The target was a cupin from Natrinema, and the binder a 121-residue nanobody (VHH). The binding site combined a patch of β-strands with the surrounding loops, presenting both nonpolar and charged side chains.

Target sequence: MRYSVVDPGDLERVDERPCDLRRLSDAAGMENVAINRFDAEPGEQLPLAYHSHETQEEVFVVLSGTLHVETPDEEFTVPQGSLFAVEPGAPQRAYNPDDADDSVSVIAVGAPAVDGDAVPYEPEE

Starting nanobody: EVQLVESGGGTVQPGGSLRLSCEVSGTTSKINAYGWDRQAPGKQRELVATIAPDGWTWYADSVKGRFAISRDKDKNTVYLEMNNLKPEDTAVYYCDVYGPRSAGDSERLSWGQGTQVTVSS

Predicted starting complex, target first:
Amino acid sequence: MRYSVVDPGDLERVDERPCDLRRLSDAAGMENVAINRFDAEPGEQLPLAYHSHETQEEVFVVLSGTLHVETPDEEFTVPQGSLFAVEPGAPQRAYNPDDADDSVSVIAVGAPAVDGDAVPYEPEE
Amino acid sequence: EVQLVESGGGTVQPGGSLRLSCEVSGTTSKINAYGWDRQAPGKQRELVATIAPDGWTWYADSVKGRFAISRDKDKNTVYLEMNNLKPEDTAVYYCDVYGPRSAGDSERLSWGQGTQVTVSS
């Protein structure tokens, strides 16, 4: 199949997780890039935990709301229409804070799409 | 290869308490979260609680305020303290470990055989 259209609304939510996750690139049959849709209510986070990737670049494109991203050095806020880019080796945790007024919708992209690439980050020493 | 061994299940009356334990052994370097899920007869498996290595926790709405997940790093053991148990909490509880996938996703790397919790009225 040379072309496909994937509507997140036609997909079922992945098993109950910290927030609503839809696997777009899997539904499209893509192998080289990972693309996921996240919708986080106030107080939810996108990943299960802090992590970094050894080789993968990650991008979070904010479709609506404001995304907050915690890193070891500082916290970022990413408004609607902007993106947050993560180089390999940089740990981060994207979330929607408890006191947010709205949900946040994000397209997350990772390339190359490699499993087992990520390394958990433990901030306590 | 990760092995998970659950224990602590049993039968209790409504309002009772149980503490589940999960001993994690083997290679843990790829684990970015530990969790408990449960499956009631005829129902789909549902995620109940997770804990990250840094201590950050998440709970399903159905158990908030009643269940507490914790981890003893020295013993490599994950606990689920279940209080004020209700008949709807009756299920097989599984200990899970998760690793990261691409683009913010996670995947279940391994799970145990499960431990039965029965709340009889």

All structures were computed rather than measured, so every effect on binding is a prediction. Residues are numbered sequentially along each chain, without an antibody numbering scheme.

Initially, the binder's CDR3 lay against the strands around target Ala34 and Asn36, while CDR2 met the loops bearing target Ala49 and Glu122. Each mutant was built on and compared with the best design so far, called the reference.

## Mutant 1

With W56Q/P100T/D105T, modelling suggested that the binder might well bind less avidly. No reliable pose emerged. The mutations replaced a tryptophan lying against target Gln45 and Arg93, a proline against target Ala118, and an aspartate salt-bridged to target Arg23. Any of these could have mattered, and the starting design remained the reference.

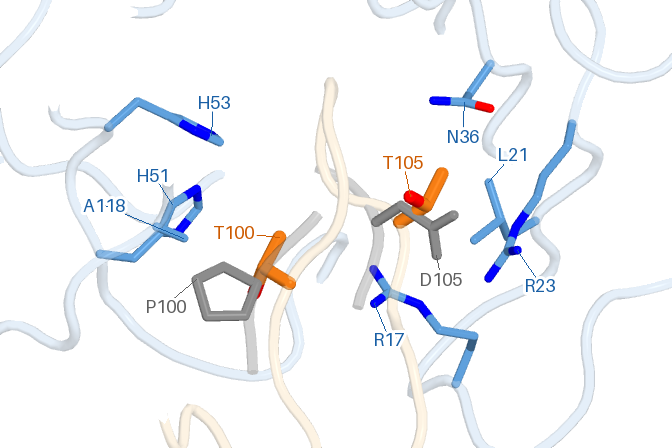
D105T and P100T near target Arg23, His51 and Ala118, with old side chains gray, new ones orange and target residues blue. The close-ups each come from a single predicted structure, whose polar contacts are dashed; the text counts only contacts that most of the models share.

## Mutant 2

D54E/S102A was tried, and predicted binding rose. Binder residue 54 moved from target Pro123 to Glu122, despite their like charges. Binder Ala102 kept the backbone hydrogen bond to target Asn36 but lacked the serine's bonds to Gln56 and Val114. These local changes did not explain the gain, although a new salt bridge from binder Arg45 to target Glu16 may have helped. Both mutations were carried forward.

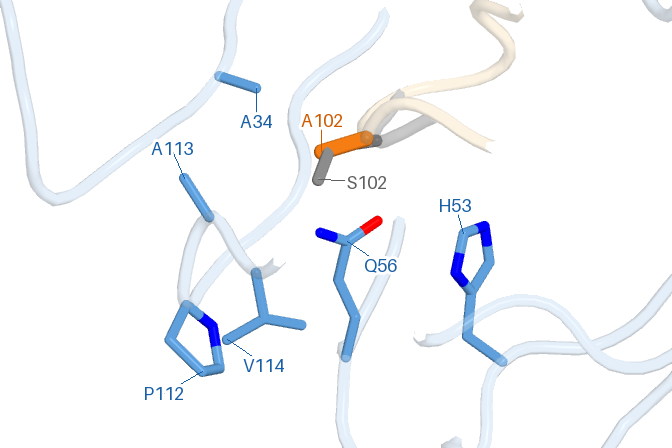
S102A beside target Gln56, Ala113 and Val114.

## Mutant 3

With W58M/A103V/R108Y, the binder was expected to bind far less tightly, and it could not be placed with confidence. In the reference, binder Ala103 nestled against target Ala34, Ala108 and Val109, where a branched valine may have fitted poorly. Replacing binder Trp58, which touched target Pro18, and Arg108, which paired with target Glu16, offered other explanations.

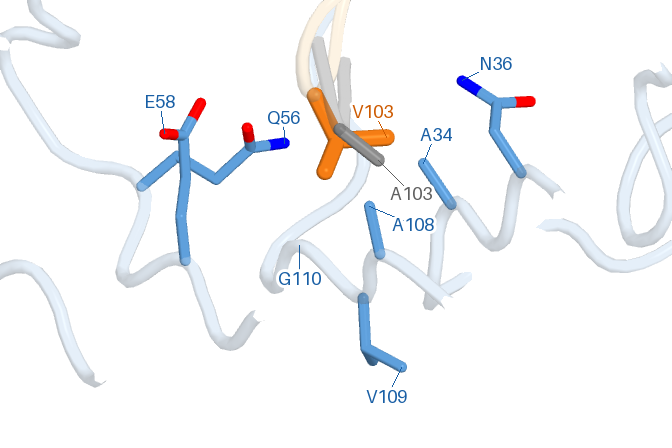
A103V among target Ala34, Ala108 and Val109.

## Mutant 4

The P53F/Y98H mutant was predicted to bind about as well as the reference and was not adopted. The pose shifted, with binder Phe53 contacting target Glu122 where proline had met Pro120. Binder His98 kept neither the tyrosine's hydrogen bond to target Glu16 nor its contact with Leu48. New packing of binder Asn32 and Ala52 against that leucine may have compensated.

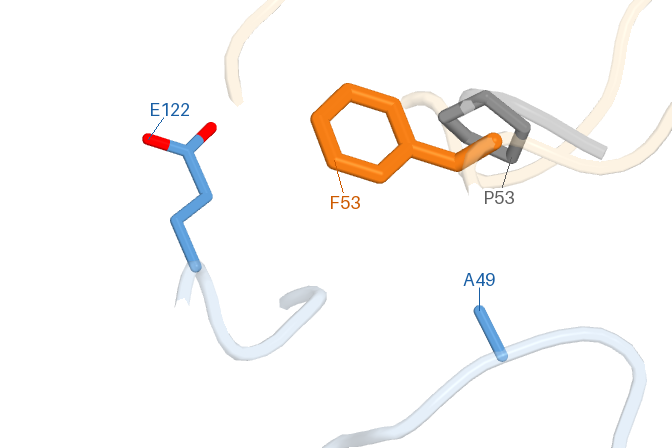
P53F near target Ala49 and Glu122, with the old binder laid onto the new pose.

## Mutant 5

If W56M/A103I went ahead, the reference was predicted to remain by far the better binder. The mutant gave no dependable pose. Methionine replaced the binder's aromatic contact with target Tyr50 and Arg93, while isoleucine added bulk where alanine had met the target strands. The two effects could not be separated.

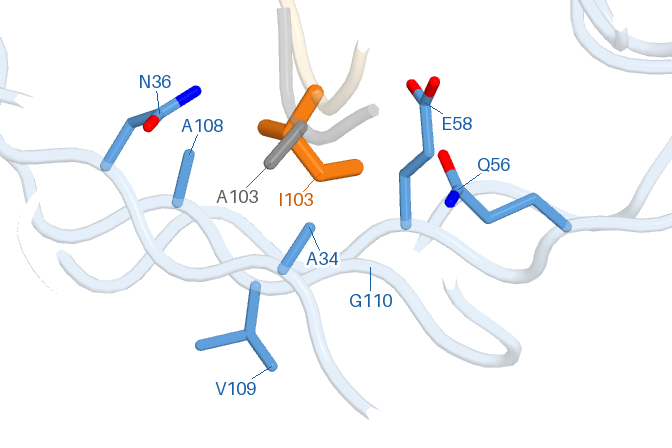
A103I with target Ala34, Asn36 and Ala108.

## Mutant 6

With K30R/W56Y/P100I, the modelled binder might well bind far more avidly. Binder Pro100 had touched target Gly116 and Ala118, whereas isoleucine reached Leu48, Ala49, His51 and Ala118, plausibly burying more nonpolar surface. Binder Tyr56 exchanged the tryptophan's contacts with target Tyr50 and Arg93 for packing against Gln45 and a hydrogen bond to its backbone.

Binder Arg30 only grazed target Gly116, where lysine had made no stable contact, and binder Arg101 gained a salt bridge to target Asp115. No single mutation could be credited, and all three entered the reference.

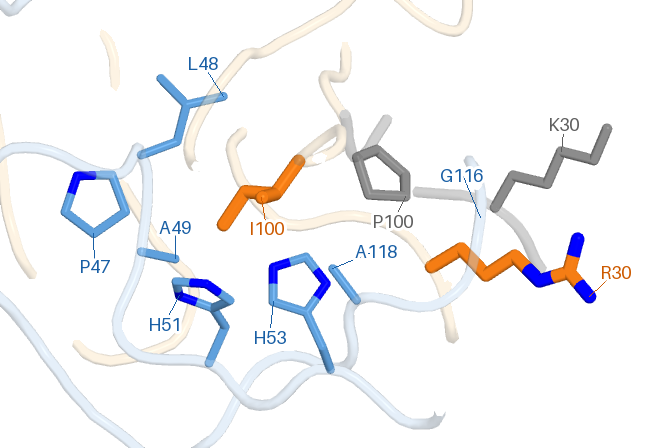
P100I and K30R with target Leu48, Ala49, His51, Gly116 and Ala118.

## Mutant 7

E54S/D105P was tried, and computed binding dropped sharply. Binder Glu54 had lain along target Ala49, Tyr50 and Glu122, hydrogen-bonding to the Tyr50 backbone; serine touched only Pro123. Binder Pro105 still contacted target Leu21 but could not form the salt bridge to Arg23. Binder Ala102 also lost its backbone bond to target Asn36, suggesting a disturbed CDR3.

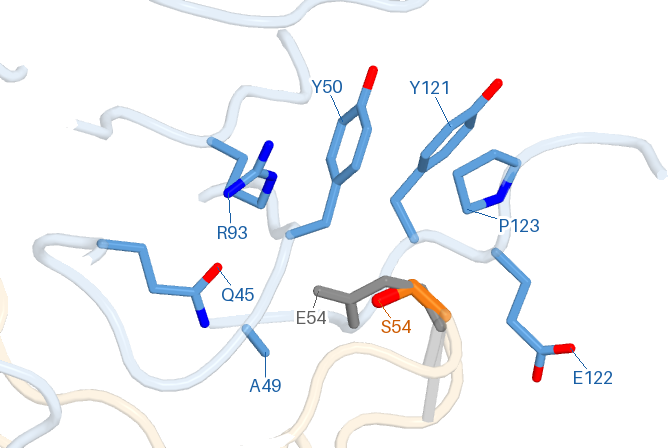
E54S near target Ala49, Tyr50, Glu122 and Pro123.

## Mutant 8

With T50A/E54L/I100Y, the binder was expected to bind much less tightly, and its placement was uncertain. Leucine could not reproduce the glutamate's hydrogen bond to target Tyr50, and tyrosine may have been too large for the space that binder Ile100 filled. Binder Thr50 had only brushed target Pro18.

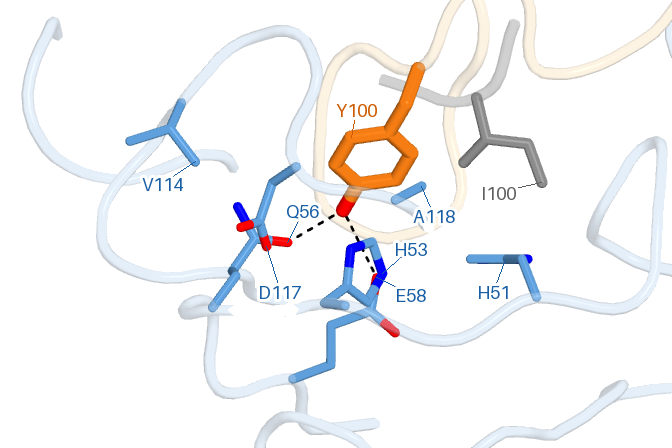
I100Y near target His51, His53 and Ala118.

## Mutant 9

The G104Y/D105T mutant bound far worse in the model. Binder Tyr104 made extensive new contacts, including target Phe38, Leu46 and Phe60, but lost the glycine's backbone hydrogen bond to target Glu58. Binder Thr105 held target Arg23 through a hydrogen bond in place of a salt bridge. The added packing apparently did not offset these losses.

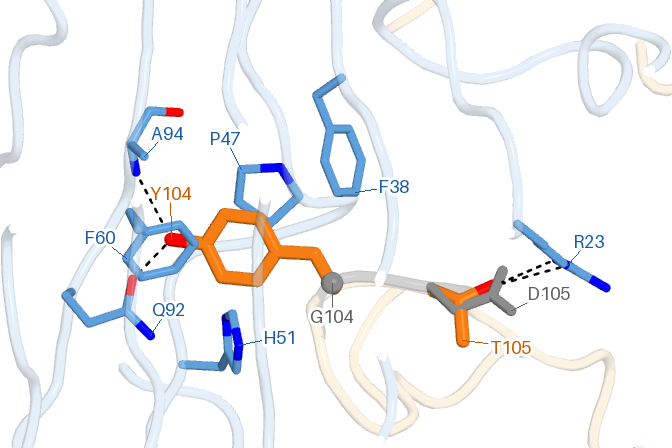
G104Y and D105T with target Arg23, Phe38, Phe60 and Gln92.

## Mutant 10

If P53L/Y56R/A102R went ahead, the reference was predicted to be roughly matched, and it stayed in place. Binder Leu53 preserved the proline's contacts with target Pro120 and Glu122. Binder Arg56 still lay against target Gln45, and binder Arg102 still bonded to target Asn36. The arginines added salt bridges to target Asp98 and Asp115, respectively, but such pairs may barely repay the cost of shedding water.

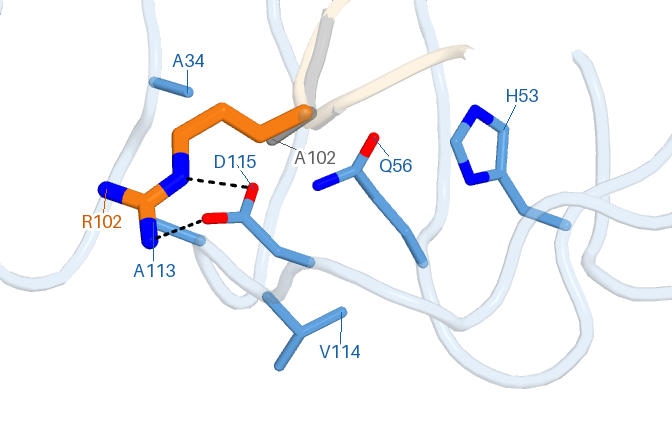
A102R beside target Ala34, Ala113 and Asp115.

## Mutant 11

With N32Q/A103I/G104L, the prediction was that the binder might well bind far less avidly. Binder Gln32 turned a light touch on target Ala118 into a hydrogen bond, and binder Ile103 contacted more of the strands. Binder Leu104 reached target Phe38, Leu46 and Phe60 but, like tyrosine before it, lost the backbone bond to target Glu58. Larger side chains may have kept CDR3 from seating properly.

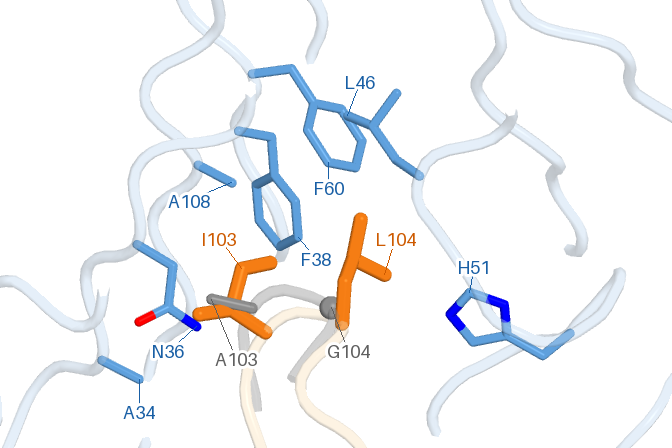
A103I and G104L among target Ala34, Phe38, Leu46 and Phe60.

## Mutant 12

P53N/E54V/Y98I was tried, and modelled binding fell. Binder Asn53 traded the proline's packing for hydrogen bonds to the backbones of target Tyr50 and Tyr121, while binder Val54 lost the glutamate's bond to Tyr50. Target Leu48, previously covered by binder Tyr98, was only skimmed by Ile98 and lost contact with binder Ile100. Uncovering this leucine may have contributed.

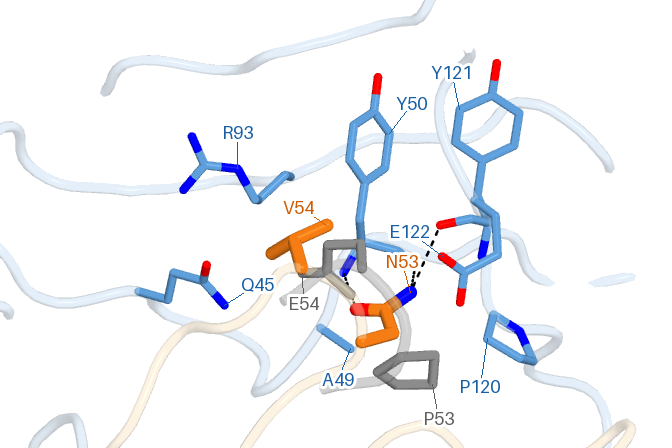
E54V and P53N near target Tyr50, Pro120, Tyr121 and Glu122.

## Mutant 13

With E54D/A103S/D105N, the binder was expected to bind far less tightly, although each mutation was conservative. The binder's shorter Asp54 touched target Tyr50 without hydrogen-bonding to it. Binder Ser103 bonded to the backbone of target Ala108 but gave up packing against Ala108 and Val109, and neutral Asn105 reduced the salt bridge with target Arg23 to a hydrogen bond. Reach, nonpolar fit and charge could each have mattered.

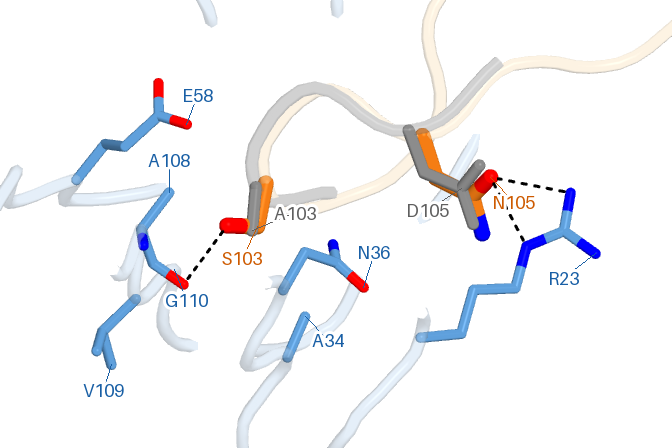
A103S and D105N with target Arg23, Ala34, Ala108 and Val109.

## Mutant 14

The A33I/P53H mutant was computed to bind worse. Binder Ile33 added target Ala49 to the alanine's contact with Leu48, but binder Tyr98 came off Leu48 and binder Ile100 off Ala49, suggesting competition for the same surface. Binder His53 kept the proline's contact with target Pro120 but not with Glu122.

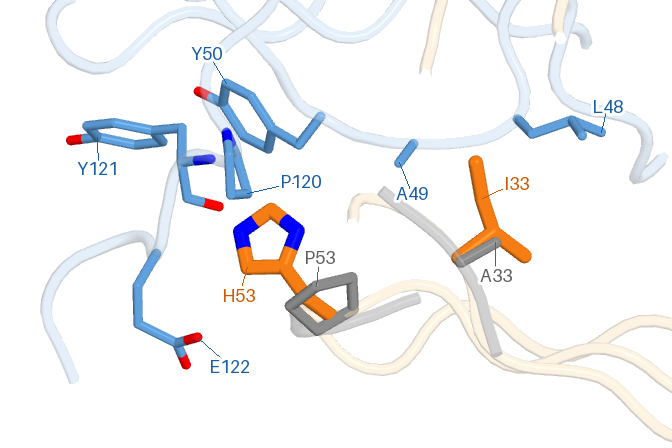
P53H and A33I near target Leu48, Ala49, Pro120 and Glu122.

## Mutant 15

If I31V/N32H/A103H went ahead, the reference was expected to be much the better binder. Binder residue 31 stayed marginal, and His32 engaged target Ala118 through Pro120 more closely than asparagine had. However, binder His103 lost the alanine's packing against target Ala108 and Val109 and its backbone bond to Gln56, probably because the ring did not fit there.

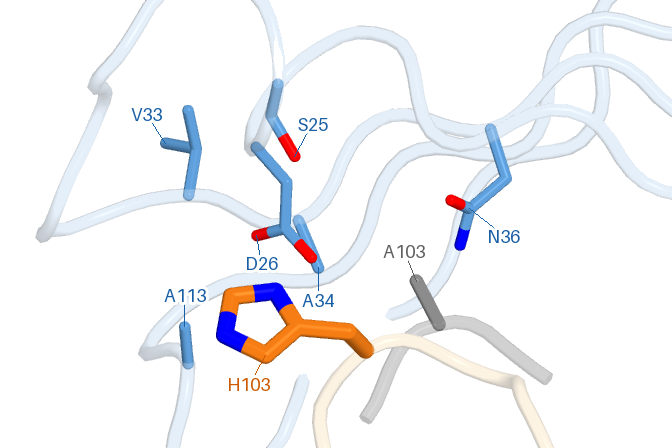
A103H near target Ala34, Asn36 and Ala113, with the old binder laid onto the new pose.

## Final design and target preferences

The best design was mutant 6, which carried K30R/D54E/W56Y/P100I/S102A relative to the start. It was predicted to bind far better than the starting nanobody, with a confidently modelled interface.

Final nanobody: EVQLVESGGGTVQPGGSLRLSCEVSGTTSRINAYGWDRQAPGKQRELVATIAPEGYTWYADSVKGRFAISRDKDKNTVYLEMNNLKPEDTAVYYCDVYGIRAAGDSERLSWGQGTQVTVSS

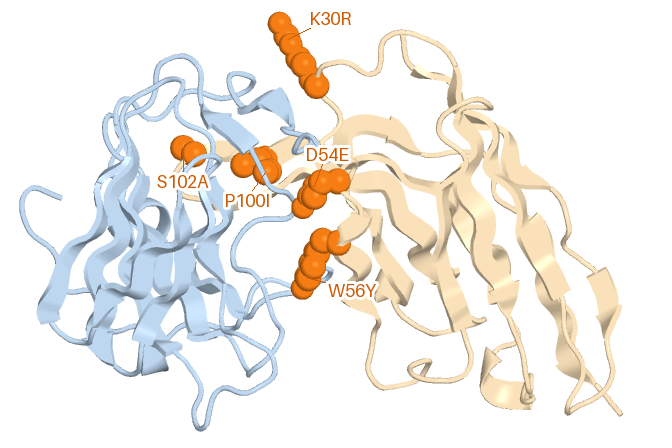
The final complex, with the target pale blue, the binder pale orange and side chains that differ from the start as orange spheres.

Because mutations always came in groups, the preferences at individual positions were inferences. The predictions favored a compact CDR3 tip, with binder residues 102 to 104 hydrogen-bonding through their backbone to target Asn36, Gln56, Glu58 and Arg17. They favored a small, nonpolar Ala103, a Gly104 free of any side chain, and an acidic Asp105 facing target Arg23. Every mutant that altered one of these three was predicted to bind worse, whereas binder position 102 appeared to accept either alanine or arginine.

Around this core, the predictions favored covering target Leu48 and Ala49 with the binder's aliphatic Ile100, aromatic Tyr98 and small Ala33. In CDR2, they favored a Glu54 long enough to bond to the backbone of target Tyr50, and a residue 56, such as tyrosine, able both to pack against target Gln45 and to bond to nearby backbone. They argued against bulk at binder positions 103 and 104, polarity at 103, loss of charge at 105, and new contacts gained by displacing existing ones.